User: The target is an SRPBCC family protein from Alphaproteobacteria: MTDAIQKTIEIKAPVERVWGALTDHEEFGAWFRVRLDGPFVVGGMSRGRMTYPGYENYPWDARVLVMDAPRLFAFEWPHIEAPDEDPDRAAWTRVEFRLEPTPAGTRLTVTESGFDALPPDRRVEFMRRNEGGWAIQLENIKAHVAG

The starting nanobody, numbered sequentially along the chain, is: QVQLQESGGGLVQAGGSLRLSCAASGGLSSFAQVAWFRQAPGKAREFAAGISLSSDKTDYEDSVKGRFTISRDNAKNTMYLQMNSLKPEDTAVYYCAANIVWFVKPKIKEETMEYWGKGTQVTVSS

Co-folded model of the target and the binder:
């Protein structure tokens, strides 16, 4: 039984550039496809709305946990299915971005953990979707940095 | 940039078959769902067939069930619609469409499709 998703991508850019793409809220919003209301603040809530067509009413909510520049950015976020669900009544998982410099650029690893807090039937579905979602998002940030 | 391009349309007699293709220049593997919509003359564009790429679950509009089969070939980045036992009421422009929504259980609706092909005409003569 797996409690975590982990994905790694190699990005041909310095660690500081990748850090900026992760932690500047406008850049994050561009590749993640979310309109964030303001900057990330450790200990605070990040809020916004997704920008996917037909899903513009779906909320982004995240509690920012760590911003240890330039190597570690982490937050928690709730797992809701409907946009009007109360996030305070949902289960939350932790998302962690870790950056390692490499000779050719940056190794970026995302880890999402804590899925054992979800009911078993929702756990499997959310993990499957988020596994695919992180694969997409890692390609999005790579493309964003390259452009 | 992702582009979708349909092919395989044409004129066919009632009872005949056609296979439509939809080539995805940026690759199919990034999409959550791919689907065919169709628009008959003077009517709204409507769902015909769809497939969720994470589960391979398919769905069909009632009037095409048993006659149409959606499939994909990830190595060729191509989605297919096999259309058998065609009827004059199947006459329409057929569009392939796709989305990349991952954060909810996705629904195949015109409004949630982000990428669209230009369409290919299918004409079924009686």
């Amino acid at each position: 039984m797996t409690d975590a998703i982990q994905k790694t991508i190699e990005i041909k850019a310095p660690v500081e550039r990748v850090w900026g793409a992760l932690t500047d809220h406008e850049e994050f919003g561009a590749w993640f496809r979310v309109r964030l209301d303001g900057p990330f603040v450790v200990g605070g809530m990040s809020r916004g709305r997704m920008t996917y067509p037909g899903y513009e009413n779906y909320p982004w909510d995240a509690r920012v946990l760590v911003m240890d520049a330039p190597r570690l950015f982490a937050f928690e976020w709730p797992h809701i299915e409907a946009p009007d669900e109360d996030p305070d009544r949902a289960a939350w998982t932790r998302v962690e971005f870790r950056l390692e410099p490499t000779p050719a650029g940056t190794r970026l690893t995302v880890t999402e953990s804590g899925f054992d807090a979800l009911p078993p039937d929702r756990r499997v579905e959310f993990m499957r979707r988020n596994e695919g979602g992180w694969a997409i998002q890692l390609e999005n940030i790579k493309a964003h940095v390259a452009g | 940039q992702v582009q979708l391009q349909e092919s395989g349309g044409g004129l066919v007699q009632a009872g005949g078959s056609l296979r439509l293709s939809c080539a995805a220049s940026g690759g199919l593997s990034s999409f959550a769902q791919v689907a065919w919509f169709r628009q008959a003359p003077g009517k709204a564009r409507e769902f015909a067939a769809g497939i969720s790429l994470s589960s391979d679950k398919t769905d069909y509009e009632d009037s095409v069930k048993g006659r149409f089969t959606i499939s994909r070939d990830n190595a060729k980045n191509t989605m297919y619609l096999q259309m058998n036992s065609l009827k004059p009421e199947d006459t329409a422009v057929y569009y392939c469409a796709a989305n990349i929504v991952w954060f909810v259980k996705p629904k195949i609706k015109e409004e949630t499709m982000e990428y669209w092909g230009k369409g290919t005409q299918v004409t079924v003569s009686s």

All structures and binding outcomes here are computed predictions, and none has been measured.

What happens with histidine in place of Lys105 and threonine in place of Glu114, both in the binder's CDR3?

Expert: Computed binding drops sharply, and no reliable pose emerges. Lys105 had a backbone hydrogen bond with the target's Glu81, while Glu114 formed a salt bridge with its Arg33 and rested against Pro53. Losing that charge pair is a plausible cause, though the changes are not separated.

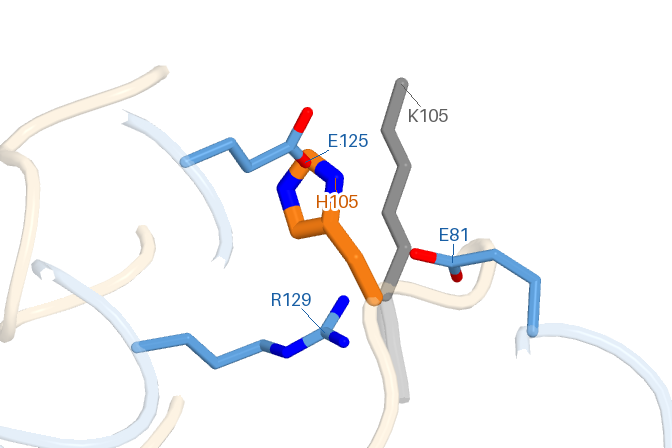
Histidine in place of Lys105 near the target's Glu81, Glu125 and Arg129, with the old side chain gray, the new one orange and target residues blue. Only one of the repeated predictions is pictured each time, with dashes for its possible hydrogen bonds; some don't hold up in repeat predictions, and the text doesn't count them.

User: What about aspartate in place of both Ile100 and Lys105?

Expert: The modelled interaction gets stronger, and this variant becomes the reference. Asp100 keeps isoleucine's contact with the target's Tyr52, reaches Ile136 and adds a second salt bridge to Arg33, which probably helps. Asp105 trades the Glu81 bond for contact with Arg129, but sits near the like-charged Glu125. Meanwhile, the backbone bond to Arg129 passes from the binder's Trp102 to Phe103, which loses its own to Tyr58.

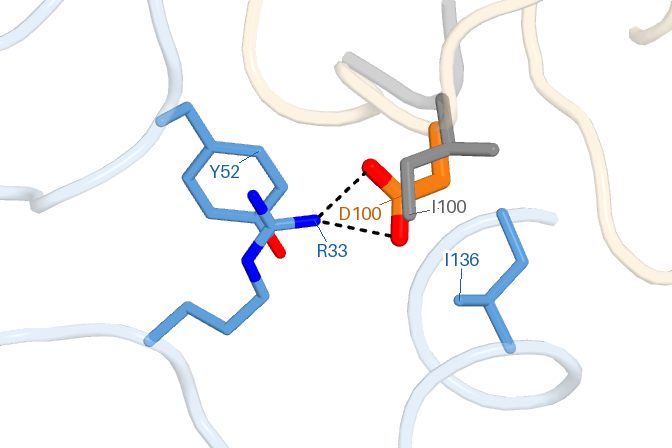
Aspartate in place of Ile100, with the target's Arg33, Tyr52 and Ile136.

User: And phenylalanine in place of Asp100, leucine in place of Glu111 and arginine in place of Glu114?

Expert: This is far inferior by the score, with no dependable pose. Glu111 only grazed the target's Pro53 and Gly54, but the other changes remove both acidic partners of Arg33 and bring in a positive charge that could repel it.

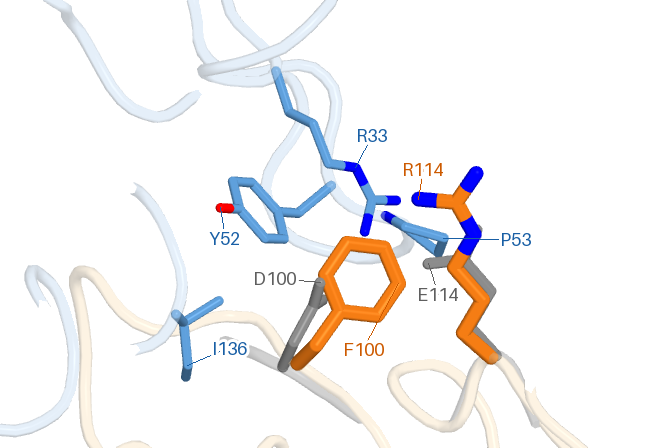
Phenylalanine in place of Asp100 and arginine in place of Glu114, overlaid on the reference pose with the target's Arg33, Tyr52, Pro53 and Ile136.

User: How about glutamate in place of Ser55, in CDR2, and methionine in place of Phe103?

Expert: Computed binding goes down steeply, and the placement becomes uncertain. Ser55 merely brushed the target's Arg128, whereas Phe103 nestled among its Met50, Tyr52, Tyr55 and Tyr58. A flexible methionine may fill that aromatic cluster less well than a flat ring.

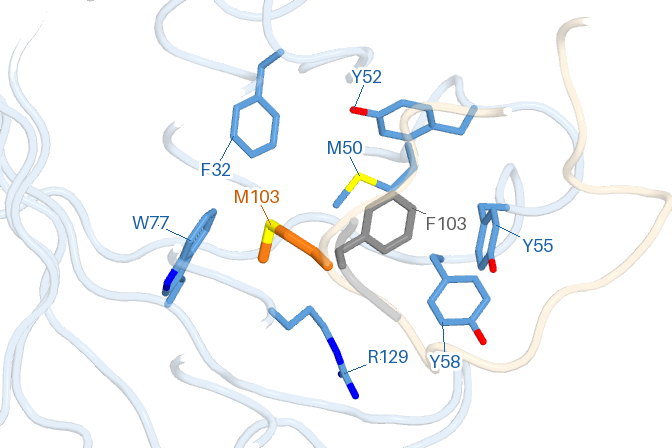
Methionine in place of Phe103, with target residues including Met50, Tyr52, Tyr55 and Tyr58.

User: What of threonine in place of Gln33, in CDR1, isoleucine in place of Val101 and arginine in place of Lys109?

Expert: These are expected to enhance affinity, and all three pass into the reference. Ile101 meets the target's Tyr52 and Tyr55 as valine did, perhaps more snugly with its extra carbon. Arg109 skims Gly54 and Tyr55, where lysine had no lasting contact. Binder position 33 makes no consistent contact either way, and no single change can be credited.

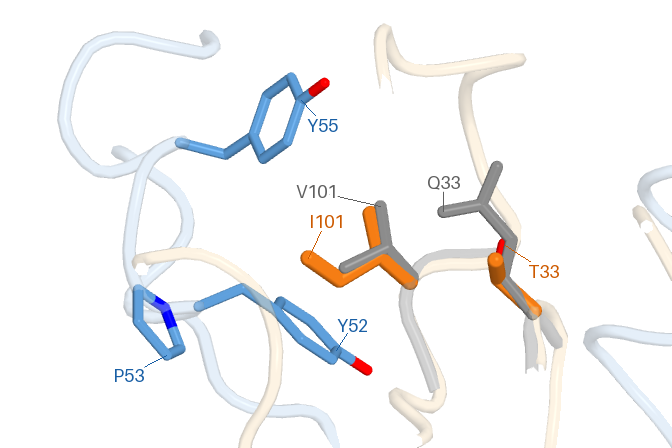
Isoleucine in place of Val101 and threonine in place of Gln33, with the target's Tyr52, Pro53 and Tyr55.

User: Suppose we put tryptophan in place of Asp100 and alanine in place of Trp102?

Expert: The modelled interaction gets much weaker. Trp100 touches the target's Ile136 but cannot form the Arg33 salt bridge. Trp102 lay against Phe32, Gly133, Ile136 and Gln137 and hydrogen-bonded to Tyr52; alanine reaches only Gly133. The pose shifts, and the binder's Phe103 leaves Met50, Tyr52 and Tyr55 for Phe32, Trp77 and Asn130, apparently filling the vacated space.

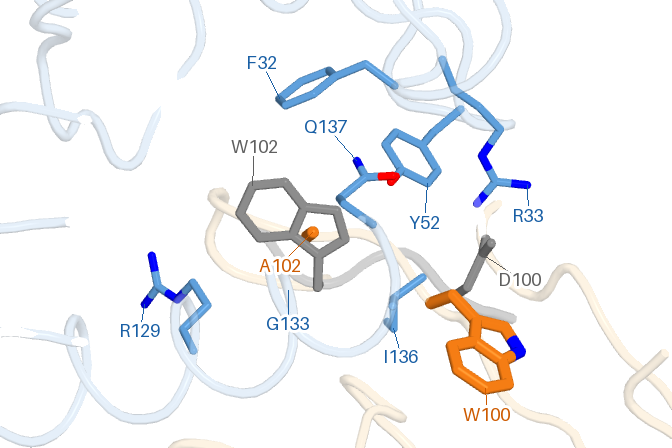
Alanine in place of Trp102 and tryptophan in place of Asp100, with target residues including Phe32, Arg33, Gly133 and Ile136.

User: And leucine in place of Trp102 with tyrosine in place of Asp105?

Expert: Predicted affinity falls heavily, leaving no trustworthy pose. Tyrosine removes the negative charge near the target's Glu125, but adds bulk. Leucine lacks tryptophan's broad ring and its hydrogen bond donor for Tyr52, which may matter more.

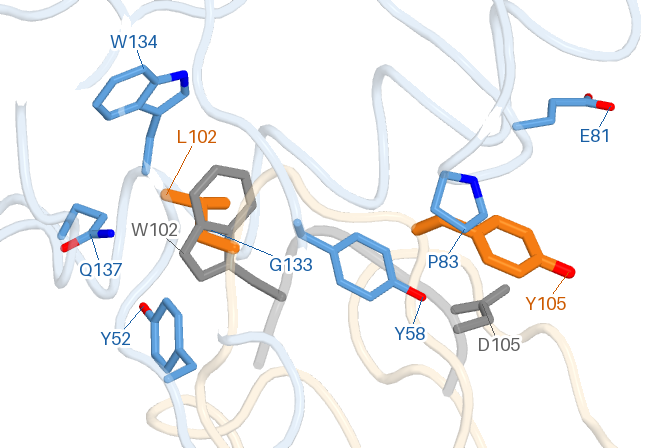
Leucine in place of Trp102 and tyrosine in place of Asp105, with target residues including Tyr52, Glu81, Gly133 and Gln137.

User: What about arginine in place of Ser30, glycine in place of Asp56 and proline in place of Lys107?

Expert: Computed binding is essentially unchanged, so the reference stays. In CDR1, Arg30 grazes the target's Ile136, as serine did, and also Asn140. Binder position 56 stays out of steady contact, and proline gives up only a faint touch on Tyr55. Little seems at stake in these contacts.

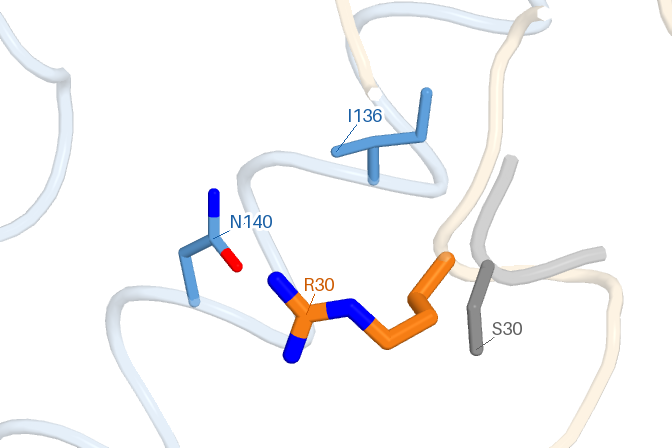
Arginine in place of Ser30, with the target's Ile136 and Asn140.

User: How does it go with tryptophan in place of Asp100, glutamine in place of Trp102 and tryptophan in place of Phe103?

Expert: The variant is markedly inferior by the score. The pose moves, and new contacts form: Gln102 hydrogen-bonds to the target's Gln137, while Trp103 meets Trp60 and Trp77 and bonds backbone to backbone with Ile80. These apparently cannot replace Asp100's salt bridge, Trp102's contact with Phe32 and Phe103's packing against the three tyrosines.

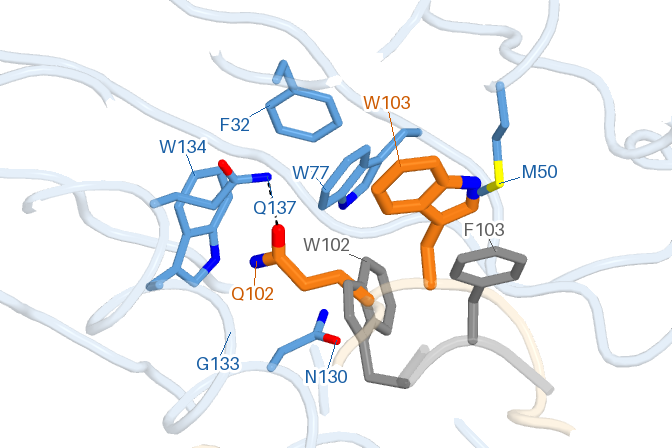
Tryptophan in place of Phe103 and glutamine in place of Trp102, with the old binder overlaid on the new pose and target residues including Phe32, Met50, Trp77 and Gln137.

User: And arginine in place of Ser30 with glycine in place of Pro106?

Expert: Computed binding goes up, making this the reference. Arg30 now lies against Glu139 on the target's helix, a suitable neighbour for a positive charge, though no salt bridge is predicted. Gly106 has less contact with Tyr55 than proline had, but may let CDR3 settle more freely. Arg30 brought no net gain in its earlier combination, so the credit is unresolved.

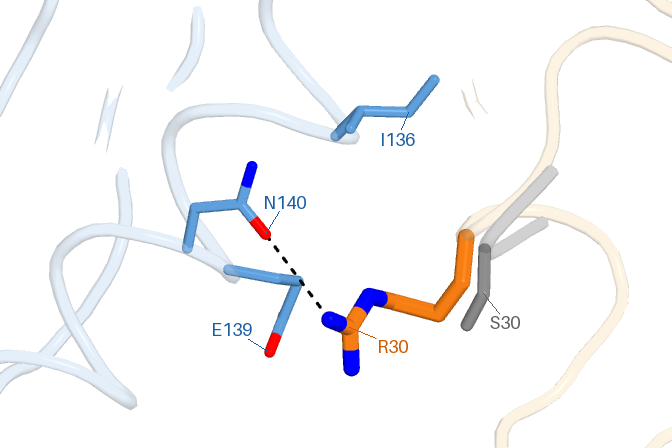
Arginine in place of Ser30, with the target's Ile136, Glu139 and Asn140.

User: What follows from aspartate in place of Phe103 and leucine in place of Arg109?

Expert: They are expected to reduce affinity greatly, and no convincing pose is found. Burying aspartate among the target's methionine and tyrosines would be costly. Leucine's side chain also cannot supply the hydrogen bond that Arg109 makes to the Gly54 backbone in the reference.

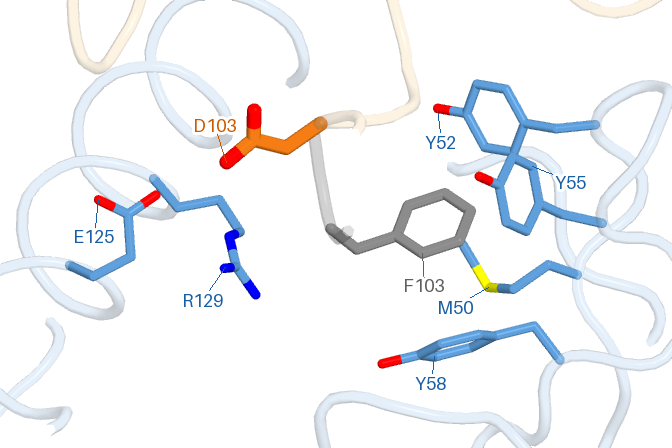
Aspartate in place of Phe103, overlaid on the reference pose with target residues including Met50, Tyr52, Tyr55 and Tyr58.

User: What about proline in place of Ser55 and valine in place of Glu114?

Expert: The modelled interaction weakens greatly. Neither residue at binder position 55 holds a contact, though proline could distort CDR2. Val114 still rests on the target's Pro53 but loses the Arg33 salt bridge, suggesting that packing alone is insufficient. The binder's Asp100 also leaves Ile136, and Arg109 loses its bond to Gly54.

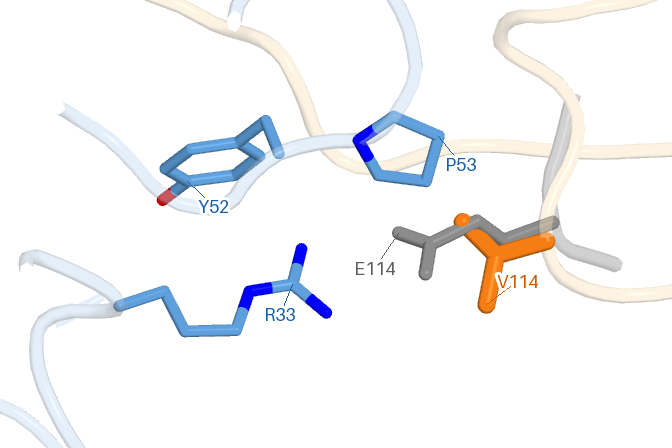
Valine in place of Glu114, with the target's Arg33, Tyr52 and Pro53.

User: And isoleucine in place of Ser29 with tyrosine in place of Val104?

Expert: Computed binding goes down a long way, which the contacts do not explain. Ile29 grazes the target's Ile136 as serine did, and Tyr104 keeps valine's partners, Tyr55 and Tyr58.

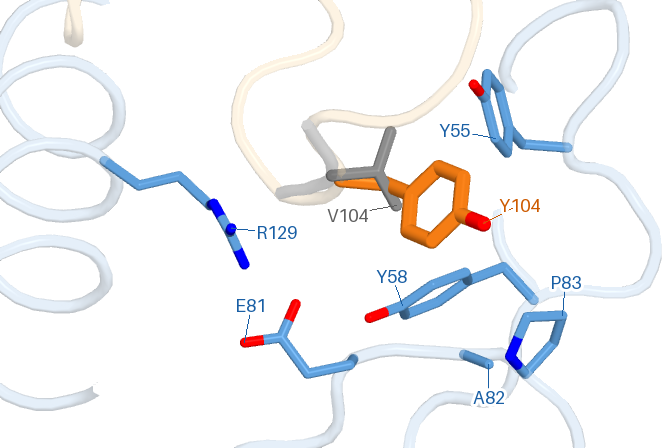
Tyrosine in place of Val104, with target residues including Tyr55, Tyr58 and Glu81.

User: How about serine in place of Thr112 and aspartate in place of Glu114?

Expert: This pair is much inferior by the score, although each side chain loses just one carbon. Ser112 still touches the target's Tyr55, and Asp114 keeps the Arg33 salt bridge but no longer reaches Pro53. Close packing on this target loop may matter alongside charge.

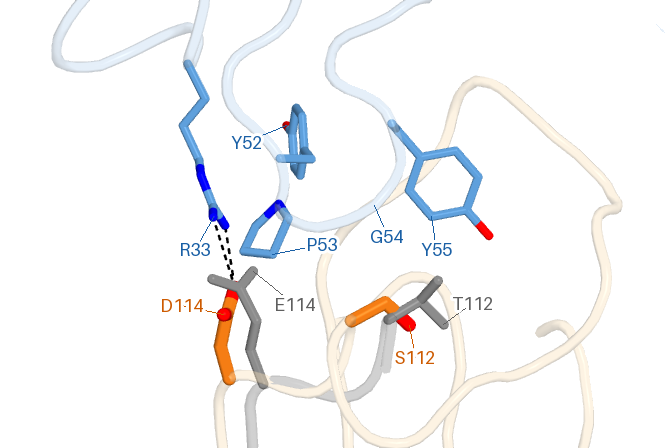
Aspartate in place of Glu114 and serine in place of Thr112, with the target's Arg33 and Tyr52 through Tyr55.

User: And methionine in place of Trp102 with serine in place of Thr112?

Expert: Predicted affinity drops substantially. Ser112 retains the target's Tyr55, but Met102 touches only Gly132, Gly133 and Ile136, losing Phe32, Trp77 and Gln137. As in the Ala102 variant, the binder's Phe103 moves toward Phe32 and Trp77, suggesting that tryptophan helps hold its neighbour in place.

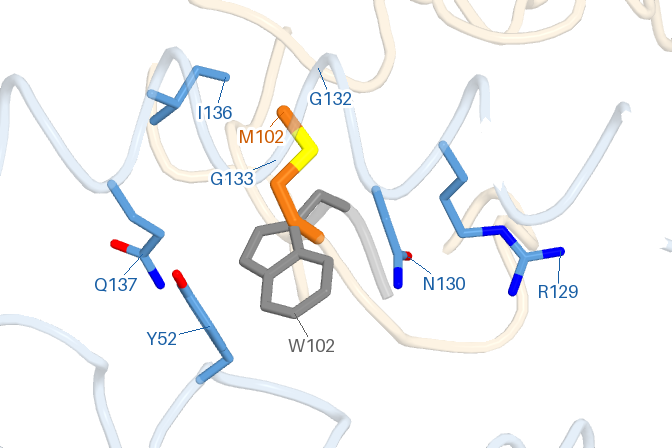
Methionine in place of Trp102, with target residues including Gly132, Gly133, Ile136 and Gln137.

User: Which design comes out best, and what does this target want from a binder?

Expert: The best is the reference carrying Arg30, Thr33, Asp100, Ile101, Asp105, Gly106 and Arg109. It has a confidently modelled interface and far stronger computed binding than the start: QVQLQESGGGLVQAGGSLRLSCAASGGLSRFATVAWFRQAPGKAREFAAGISLSSDKTDYEDSVKGRFTISRDNAKNTMYLQMNSLKPEDTAVYYCAANDIWFVDGKIREETMEYWGKGTQVTVSS

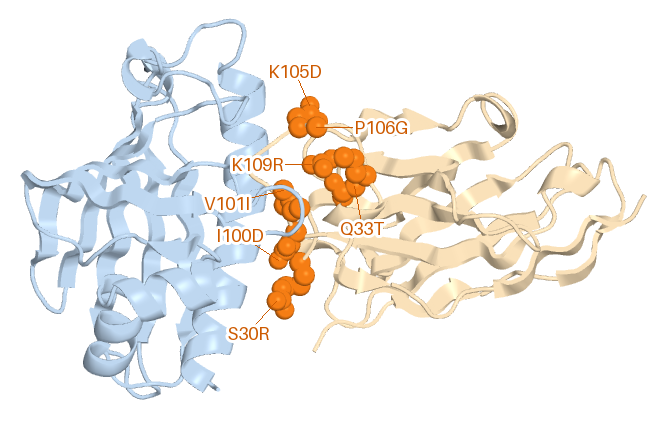
The final complex, with the target pale blue, the binder pale orange and side chains that differ from the start as orange spheres.

The predictions favor an interface carried by CDR3, with tryptophan at 102 against the target's Phe32, Trp77 and the helix around Gly133, and phenylalanine at 103 among Met50, Tyr52, Tyr55 and Tyr58. They favor two acids, Asp100 and Glu114, paired with the target's Arg33, the longer glutamate also covering Pro53. Around the target's Tyr55, they favor compact side chains at binder positions 101, 104 and 112, with Arg109 bonding to the Gly54 backbone.

They argue against shrinking Trp102, replacing Phe103, removing either acid, shortening Glu114 or Thr112, or enlarging Val104. Since every variant combines changes, these preferences for individual positions remain inferences.